Researcher: The target is an SRPBCC family protein from Hyphomicrobiales.

Target sequence: MLVLKSSVCVDASPQIVWEYLARVENVTHWVPAINKAWCEDNQSRGEGTVRHCKLDKFAIRETFIEWDEGRSFKYIATGAPMIKSASNRWSLEEINGQTLITSYAEIIVKGGVFGRLLEPMIFLATKYALPNALAPLKYYIETGKAFEGDAKDLPLAAAFC

Starting binder: DDDDDDDELLAFFDFFWGIFGGMMEDLLSNKSFDTSPFGKGPITASELKDFEDSLLSAAEKMNSPKVKKKIEKFLKAVRKLRKR

Co-folded model of the target and the binder:
């Protein structure tokens, strides 16, 4: 099991930040790899929401199993290649008039002949990508606009407030 | 179900190749990126060795020529990094 934790400090109140995150289809504005996102049954927030994310070669199905309005949510994701399942909890904390957004993910790699042999690859790719992964989210919330460029061209987002 | 397994592995390698290509570019240009909140620091020689060993093991166990070709692409890239 891989554990990934990341955070970003956003210069906005938790109430403002929550409104960006709580409409879960908004993920397309800050995750460049997601081409399209939609929710089942026209439910785009709250416990029981099911979000679909389409990437170039695969789709991810995410079920929101915990929802603490204004504070946090958690979903379980399936459909990524070689991944048995993943969970991800997003939470907000107000610090000095700013909001710290934290993502806590647990990833279960598929067993079998190749599953565990690929963990060093996943680790290395995530170690490289993770520090800047939330910069587009910071940009989106602070400007109201999706960043239209390579995320590595954004300033490194402060991980703490 | 061999064909389904191959398609999944091909999608996996294609997705991670996009990330790895950026990493290659940055490392070969000596760009620093050691600001992970998890205290990871720069990518180490040991981490690159673990990656190469994993790729070699995967290549040995793979029956699919298409997947082997993807693995060899990664192997060539990581060996170039380890020799700089």
């Amino acid at each position: 099991m891989l554990v990934l934790k990341s955070s970003v400090c956003v210069d906005a109140s938790p109430q403002i930040v929550w409104e960006y995150l709580a409409r879960v289809e908004n993920v397309t504005h800050w995750v460049p790899a997601i081409n399209k996102a939609w929710c089942e049954d026209n439910q785009s927030r709250g416990e029981g929401t099911v979000r679909h994310c389409k990437l170039d070669k695969f789709a991810i199905r995410e079920t929101f199993i915990e929802w603490d309005e204004g504070r946090s949510f958690k979903y379980i994701a399936t459909g990524a290649p070689m991944i048995k399942s993943a969970s991800n909890r997003w939470s907000l904390e107000e610090i000095n008039g700013q909001t710290l957004i934290t993502s806590y993910a647990e990833i279960i790699v598929k067993g079998g002949v190749f599953g565990r042999l690929l963990e060093p690859m996943i680790f290395l790719a995530t170690k490289y990508a993770l520090p800047n992964a939330l910069a587009p989210l910071k940009y989106y919330i602070e400007t109201g606009k999706a960043f239209e460029g390579d995320a590595k061209d954004l300033p490194l987002a402060a991980a703490f407030c | 179900d061999d064909d389904d397994d191959d398609d999944e592995l091909l999608a996996f390698f294609d997705f991670f190749w996009g990330i790895f290509g950026g990493m290659m570019e940055d490392l070969l240009s000596n760009k620093s990126f050691d600001t992970s909140p998890f205290g990871k620091g720069p990518i180490t020689a040991s981490e690159l060795k673990d990656f190469e060993d994993s790729l070699l093991s995967a290549a040995e166990k793979m029956n699919s020529p298409k997947v082997k070709k993807k693995i060899e692409k990664f192997l060539k890239a990581v060996r170039k990094l380890r020799k700089r």

Every structure and binding outcome here comes from computation, not from measurement.

The first design is F12E. In binder helix 1, F12 lies against target P81, M82, L118, M121 and I122.

Modeller: Predicted binding is weaker. The binder shifts, and glutamate pairs with target K110 and hydrogen-bonds to M82's backbone, but leaves L118, M121 and I122. Polar contacts probably cannot replace that hydrophobic cover.

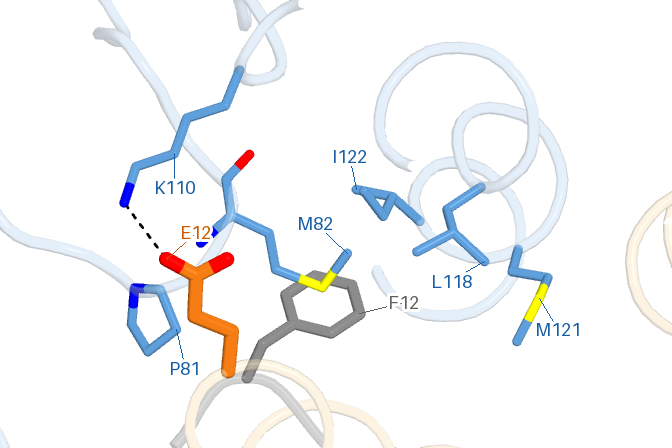
F12E near target M82, K110 and M121, with the old side chain gray, the new one orange and target residues blue. Only one of the repeated predictions is pictured each time, with dashes for its possible hydrogen bonds; the text goes by what most predictions agree on, which may be fewer bonds.

Researcher: What about M23A? This helix 1 methionine touches target L124 and Y128.

Modeller: It comes out behind in the prediction. No reliable placement emerges, so the loss of methionine's nonpolar reach is only a tentative explanation.

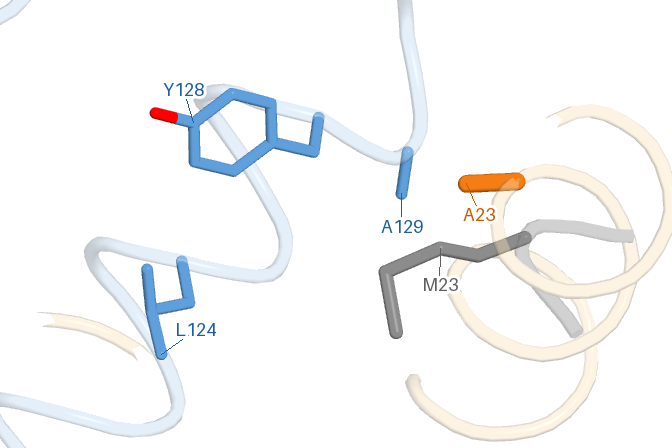
M23A with target L124 and Y128.

Researcher: F38Y changes a binder loop residue that meets target L4, K5, S6 and L130.

Modeller: That is predicted to be harmless, with no gain either. Tyrosine finds no consistent partner, suggesting those contacts matter little.

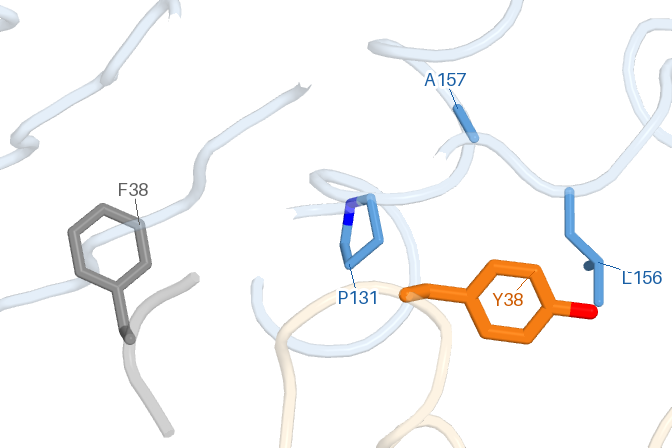
F38Y near target P131, L156 and A157, with the old binder overlaid on the new pose.

Researcher: And F16M, where helix 1 rests on target M121, I122 and A125?

Modeller: It comes out ahead in the prediction and becomes the parent sequence. Methionine keeps M121 and A125, while binder I43 gains target Y128. A flexible chain may fit this helical surface better than a rigid ring.

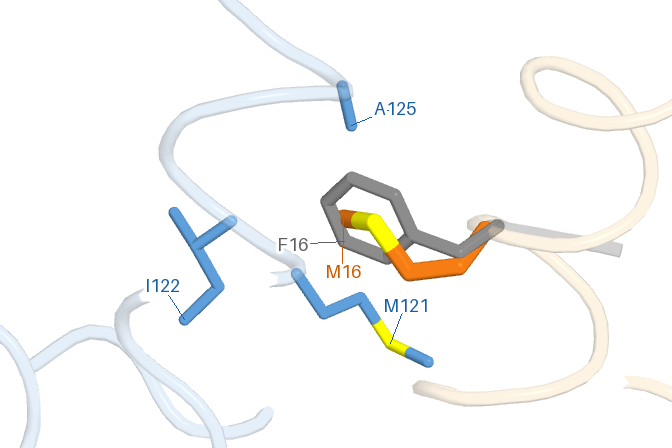
F16M with target M121, I122 and A125.

Researcher: Next is D26N/D34E. In helix 1, D26 touches and hydrogen-bonds to target Y128; binder loop residue D34 grazes target L156.

Modeller: Predicted binding is much weaker. The binder shifts, neither new residue holds a contact, and backbone hydrogen bonds from binder G22 to target Y128 and binder P42 to target K127 disappear. Neutral asparagine may suit tyrosine's hydroxyl less well, but the substitutions' effects cannot be separated.

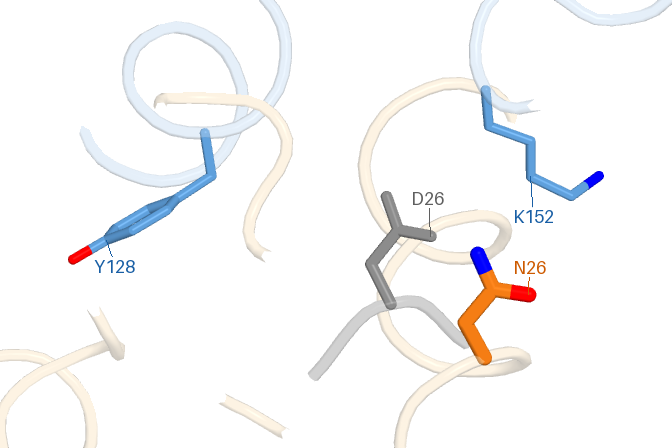
D26N with target Y128 and K152.

Researcher: What does P42A do? This binder loop proline makes that backbone bond to target K127.

Modeller: The prediction is essentially level. Alanine keeps the bond, which apparently does not need the proline ring.

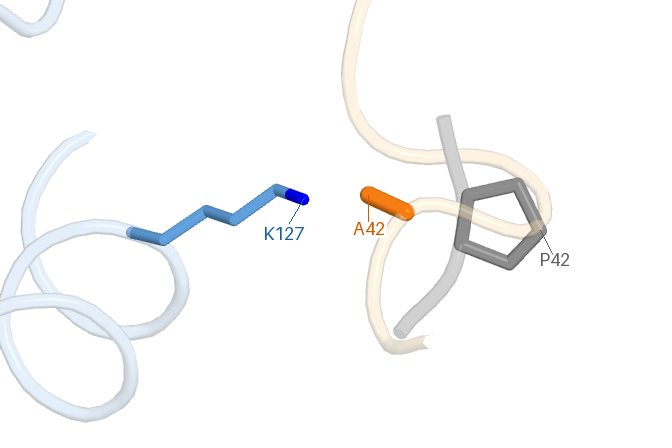
P42A with target K127.

Researcher: E25Y replaces a helix 1 glutamate that forms a salt bridge with target K152.

Modeller: Predicted binding hardly changes. Tyrosine makes no lasting contact, so the bridge seems dispensable, as exposed charge pairs often are.

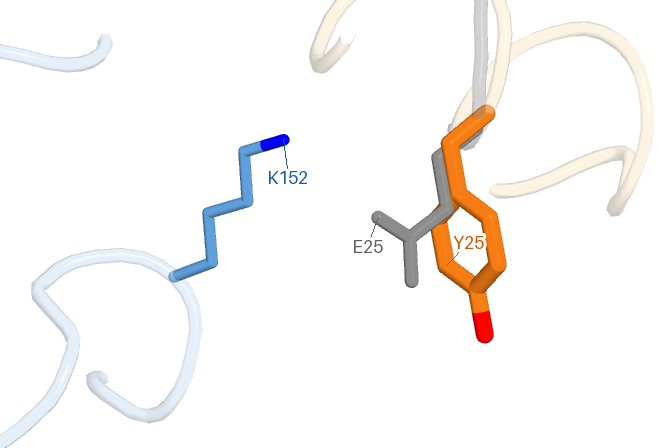
E25Y with target K152.

Researcher: How about E8S/G41R? In helix 1, E8 touches target P81, bonds to M82's backbone and pairs with K110. Binder loop residue G41 brushes target K127.

Modeller: The pair falls far behind in the prediction. Serine only skims target P81, arginine finds no regular partner, and binder G22 and P42 lose their backbone bonds. Losing the acid could hurt, as could replacing a flexible glycine beside a lysine with a positive residue.

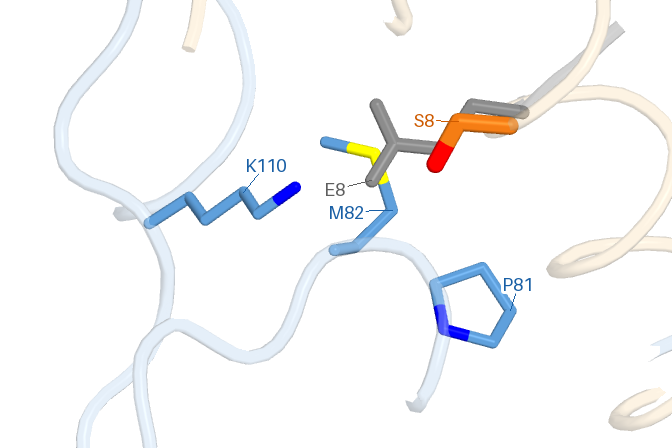
E8S with target P81, M82 and K110.

Researcher: Now M23L. In the parent sequence, M23 contacts target Y128 and makes a backbone hydrogen bond to it.

Modeller: It is predicted to be very harmful. Leucine still touches Y128, but binder positions 22, 23 and 26 lose their hydrogen bonds to it, while binder E47 gains one. Branching may disturb how the tyrosine sits.

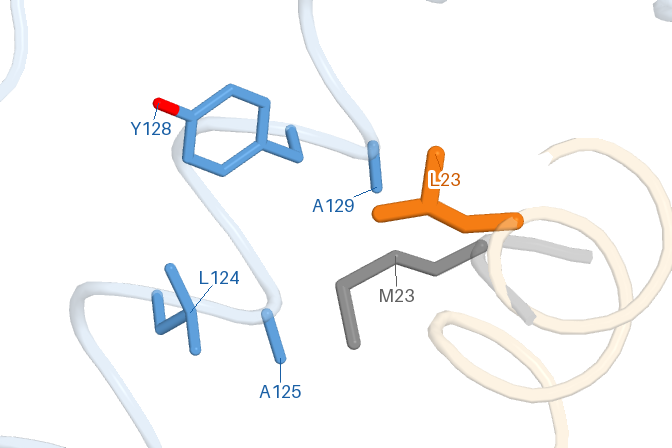
M23L with target L124, Y128 and A129.

Researcher: E8Y/E47D changes both the partner of target K110 and helix 2's E47, which touches target F123 and pairs with K127.

Modeller: Predicted binding is far weaker, and the complex is too uncertain to interpret. Removing one acid and shortening another might compromise both salt bridges, but neither substitution is isolated.

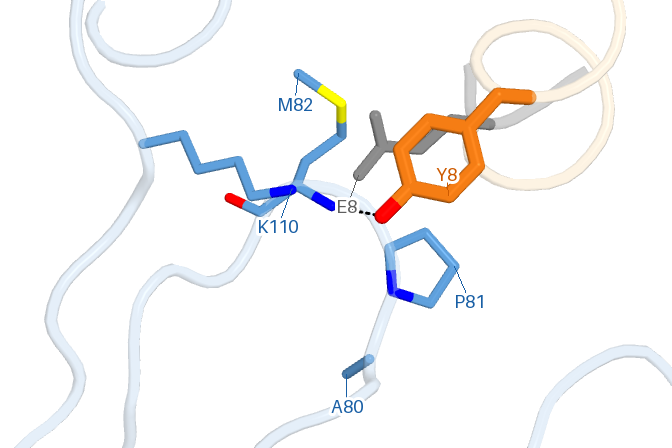
E8Y with target P81, M82 and K110.

Researcher: And E47R/D50A? Besides replacing the partner of target K127, it changes D50 in helix 2, which just reaches target P120.

Modeller: This design comes out behind in the prediction. Arginine keeps target F123 but puts positive charge beside K127, and binder P42 loses its bond. Repulsion is plausible, though alanine, with no stable contact, may contribute.

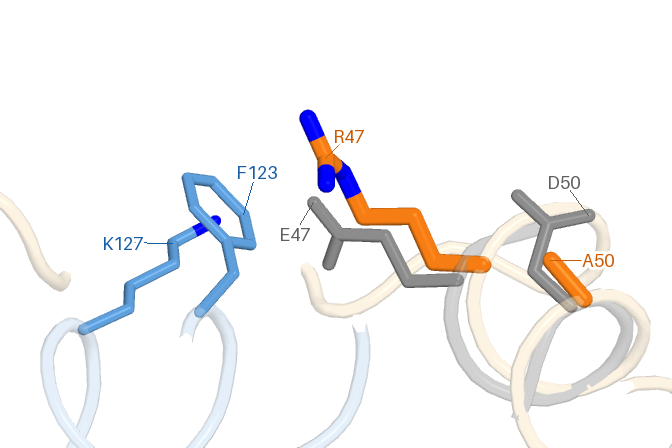
E47R/D50A near target F123 and K127, with the old binder overlaid on the new pose.

Researcher: M23F puts an aromatic ring where methionine meets target Y128.

Modeller: Predicted binding is much weaker. Phenylalanine touches target Y128 and A129, yet the same hydrogen bonds vanish as with leucine. With alanine also behind, the site seems to favor methionine's long, slender shape.

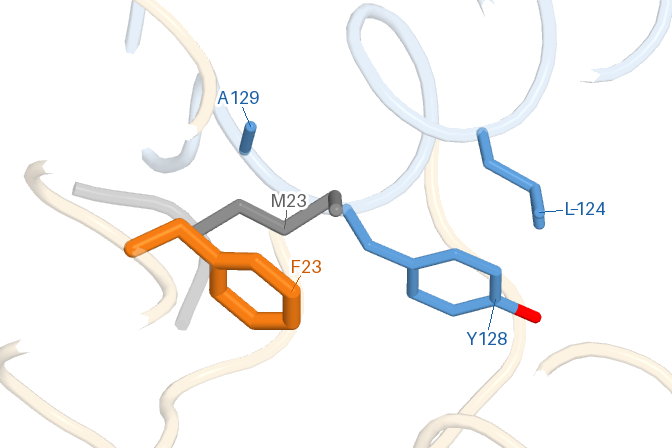
M23F with target L124, Y128 and A129.

Researcher: What about D26L alone, replacing the aspartate bonded to target Y128?

Modeller: That is predicted to be strongly harmful. Leucine meets target N132 instead, and binder G22 and P42 lose their backbone bonds. Together with the asparagine design, this suggests the carboxylate helps hold Y128 in place.

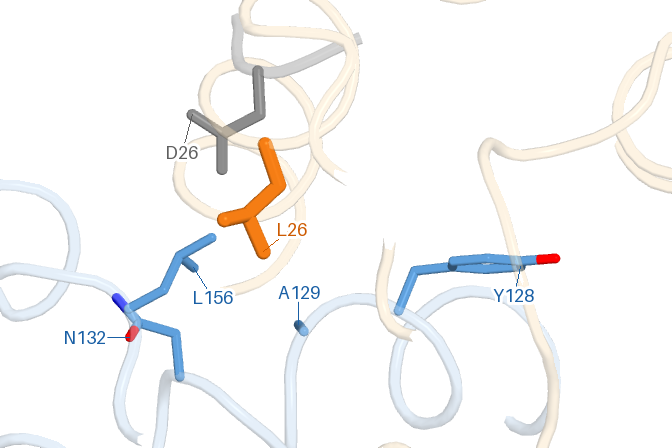
D26L with target Y128 and N132.

Researcher: S54F sits in helix 2, where serine touches target P120 and hydrogen-bonds to L117's backbone.

Modeller: It falls behind in the prediction. The ring reaches target L117, L118 and M121, but the hydrogen bond goes, and binder F13 and S57 lose contacts. The extra bulk probably crowds its neighbors.

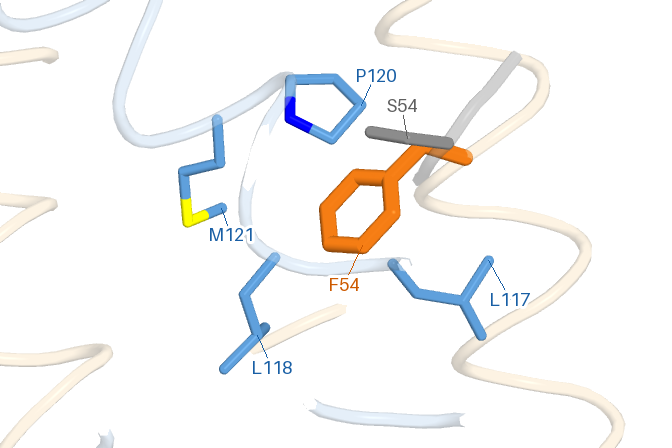
S54F with target L117, L118, P120 and M121.

Researcher: F51L, also in helix 2, replaces a ring lying against target M121 and L124.

Modeller: Predicted binding is stronger, making this the parent sequence. Leucine retains both partners, although binder I43 and E47 lose some contact. The smaller hydrophobe may fit more easily; the contacts alone don't explain the gain.

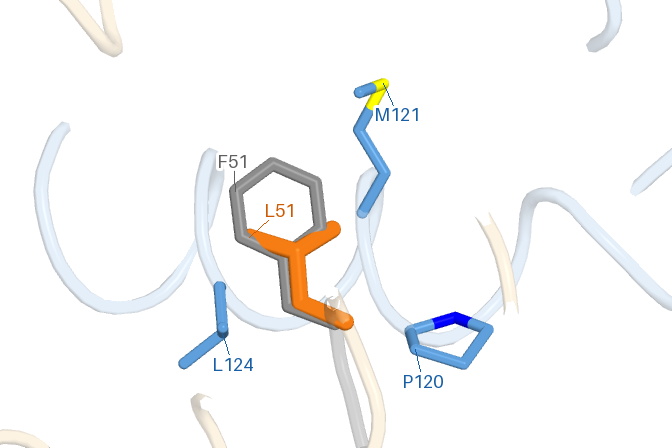
F51L with target P120, M121 and L124.

Researcher: How does D50K/S57A fare? Along helix 2, D50 grazes target P120 and S57 touches target L117.

Modeller: The pair is predicted to be helpful and is carried forward. Lysine settles against P120, alanine keeps L117, and binder K40 gains target K127. Lysine's long carbon chain and helix-favoring alanine may both suit this nonpolar surface, but neither can be credited alone.

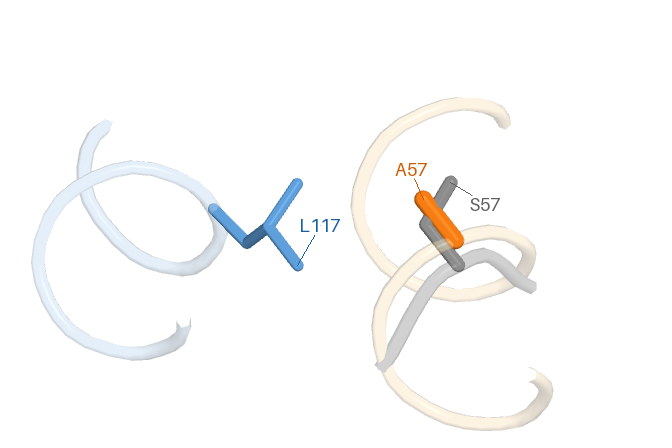
S57A with target L117.

Researcher: S29E changes a helix 1 serine with no persistent target contact.

Modeller: It is predicted to be neutral, so the parent sequence stays. Glutamate also finds no partner, probably because it lies outside the interface.

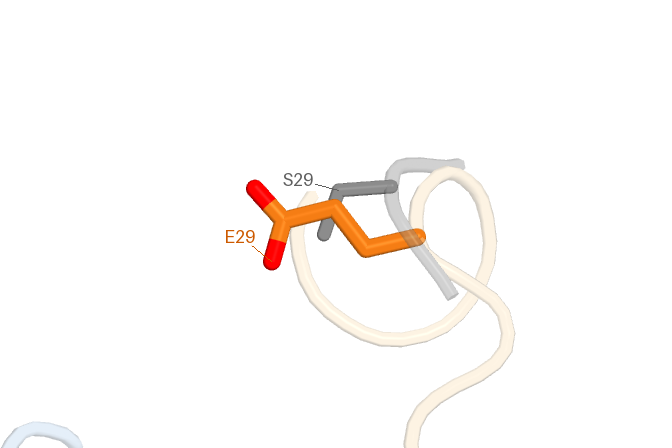
S29E, with no target residue near enough to draw.

Researcher: And I19L/E47V? In helix 1, I19 touches target A125 and A129; binder E47 now meets target L124 and still pairs with K127.

Modeller: This comes out far behind in the prediction. Leucine loses A125, valine cannot form the salt bridge, and binder P42 loses its bond. Either altered shape or lost charge could be responsible.

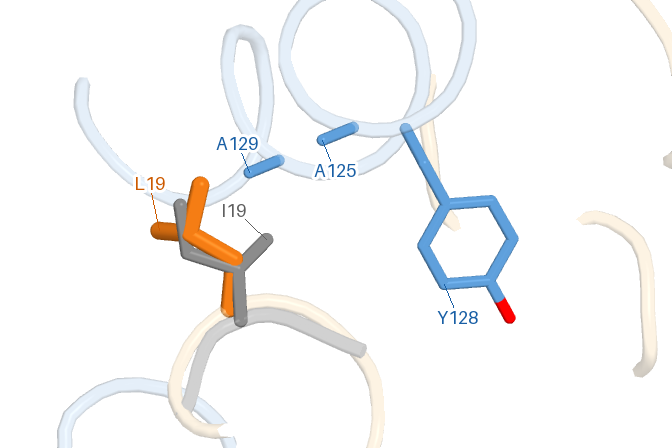
I19L with target A125, Y128 and A129.

Researcher: Which design is best overall?

Modeller: The one carrying F16M/D50K/F51L/S57A. Its modelled interface is confident, and its predicted binding is much stronger than the starting binder's.

Final binder: DDDDDDDELLAFFDFMWGIFGGMMEDLLSNKSFDTSPFGKGPITASELKKLEDSLLAAAEKMNSPKVKKKIEKFLKAVRKLRKR

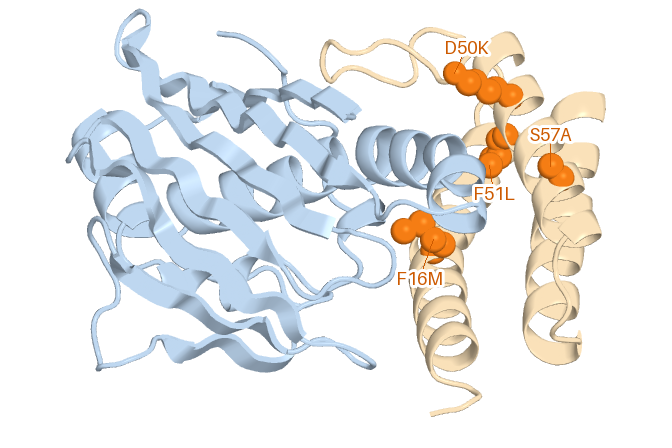
The final complex, with the target pale blue, the binder pale orange and side chains differing from the start as orange spheres.

Researcher: What does this target want from a binder?

Modeller: The predictions favor well-fitted hydrophobic cover over the target's helical surface around M121, L124 and A125. On the binder, that means keeping F12 and choosing methionine at 16 and leucine at 51 over phenylalanine. Near target L117 and P120, they favor a small, hydrogen-bonding serine at binder position 54, with K50 and A57 as a pair.

Target Y128 appears especially sensitive, favoring binder M23 and D26 and an intact backbone bond from G22. Glutamates at binder positions 8 and 47, facing target K110 and K127, look worth keeping, though they were only changed alongside other residues. Binder positions 25, 29, 38 and 42 tolerate the substitutions tried.

The predictions argue against an acid at binder position 12, branched or aromatic replacements at 23, a bulky ring at 54 and, less certainly, positive charge at 47.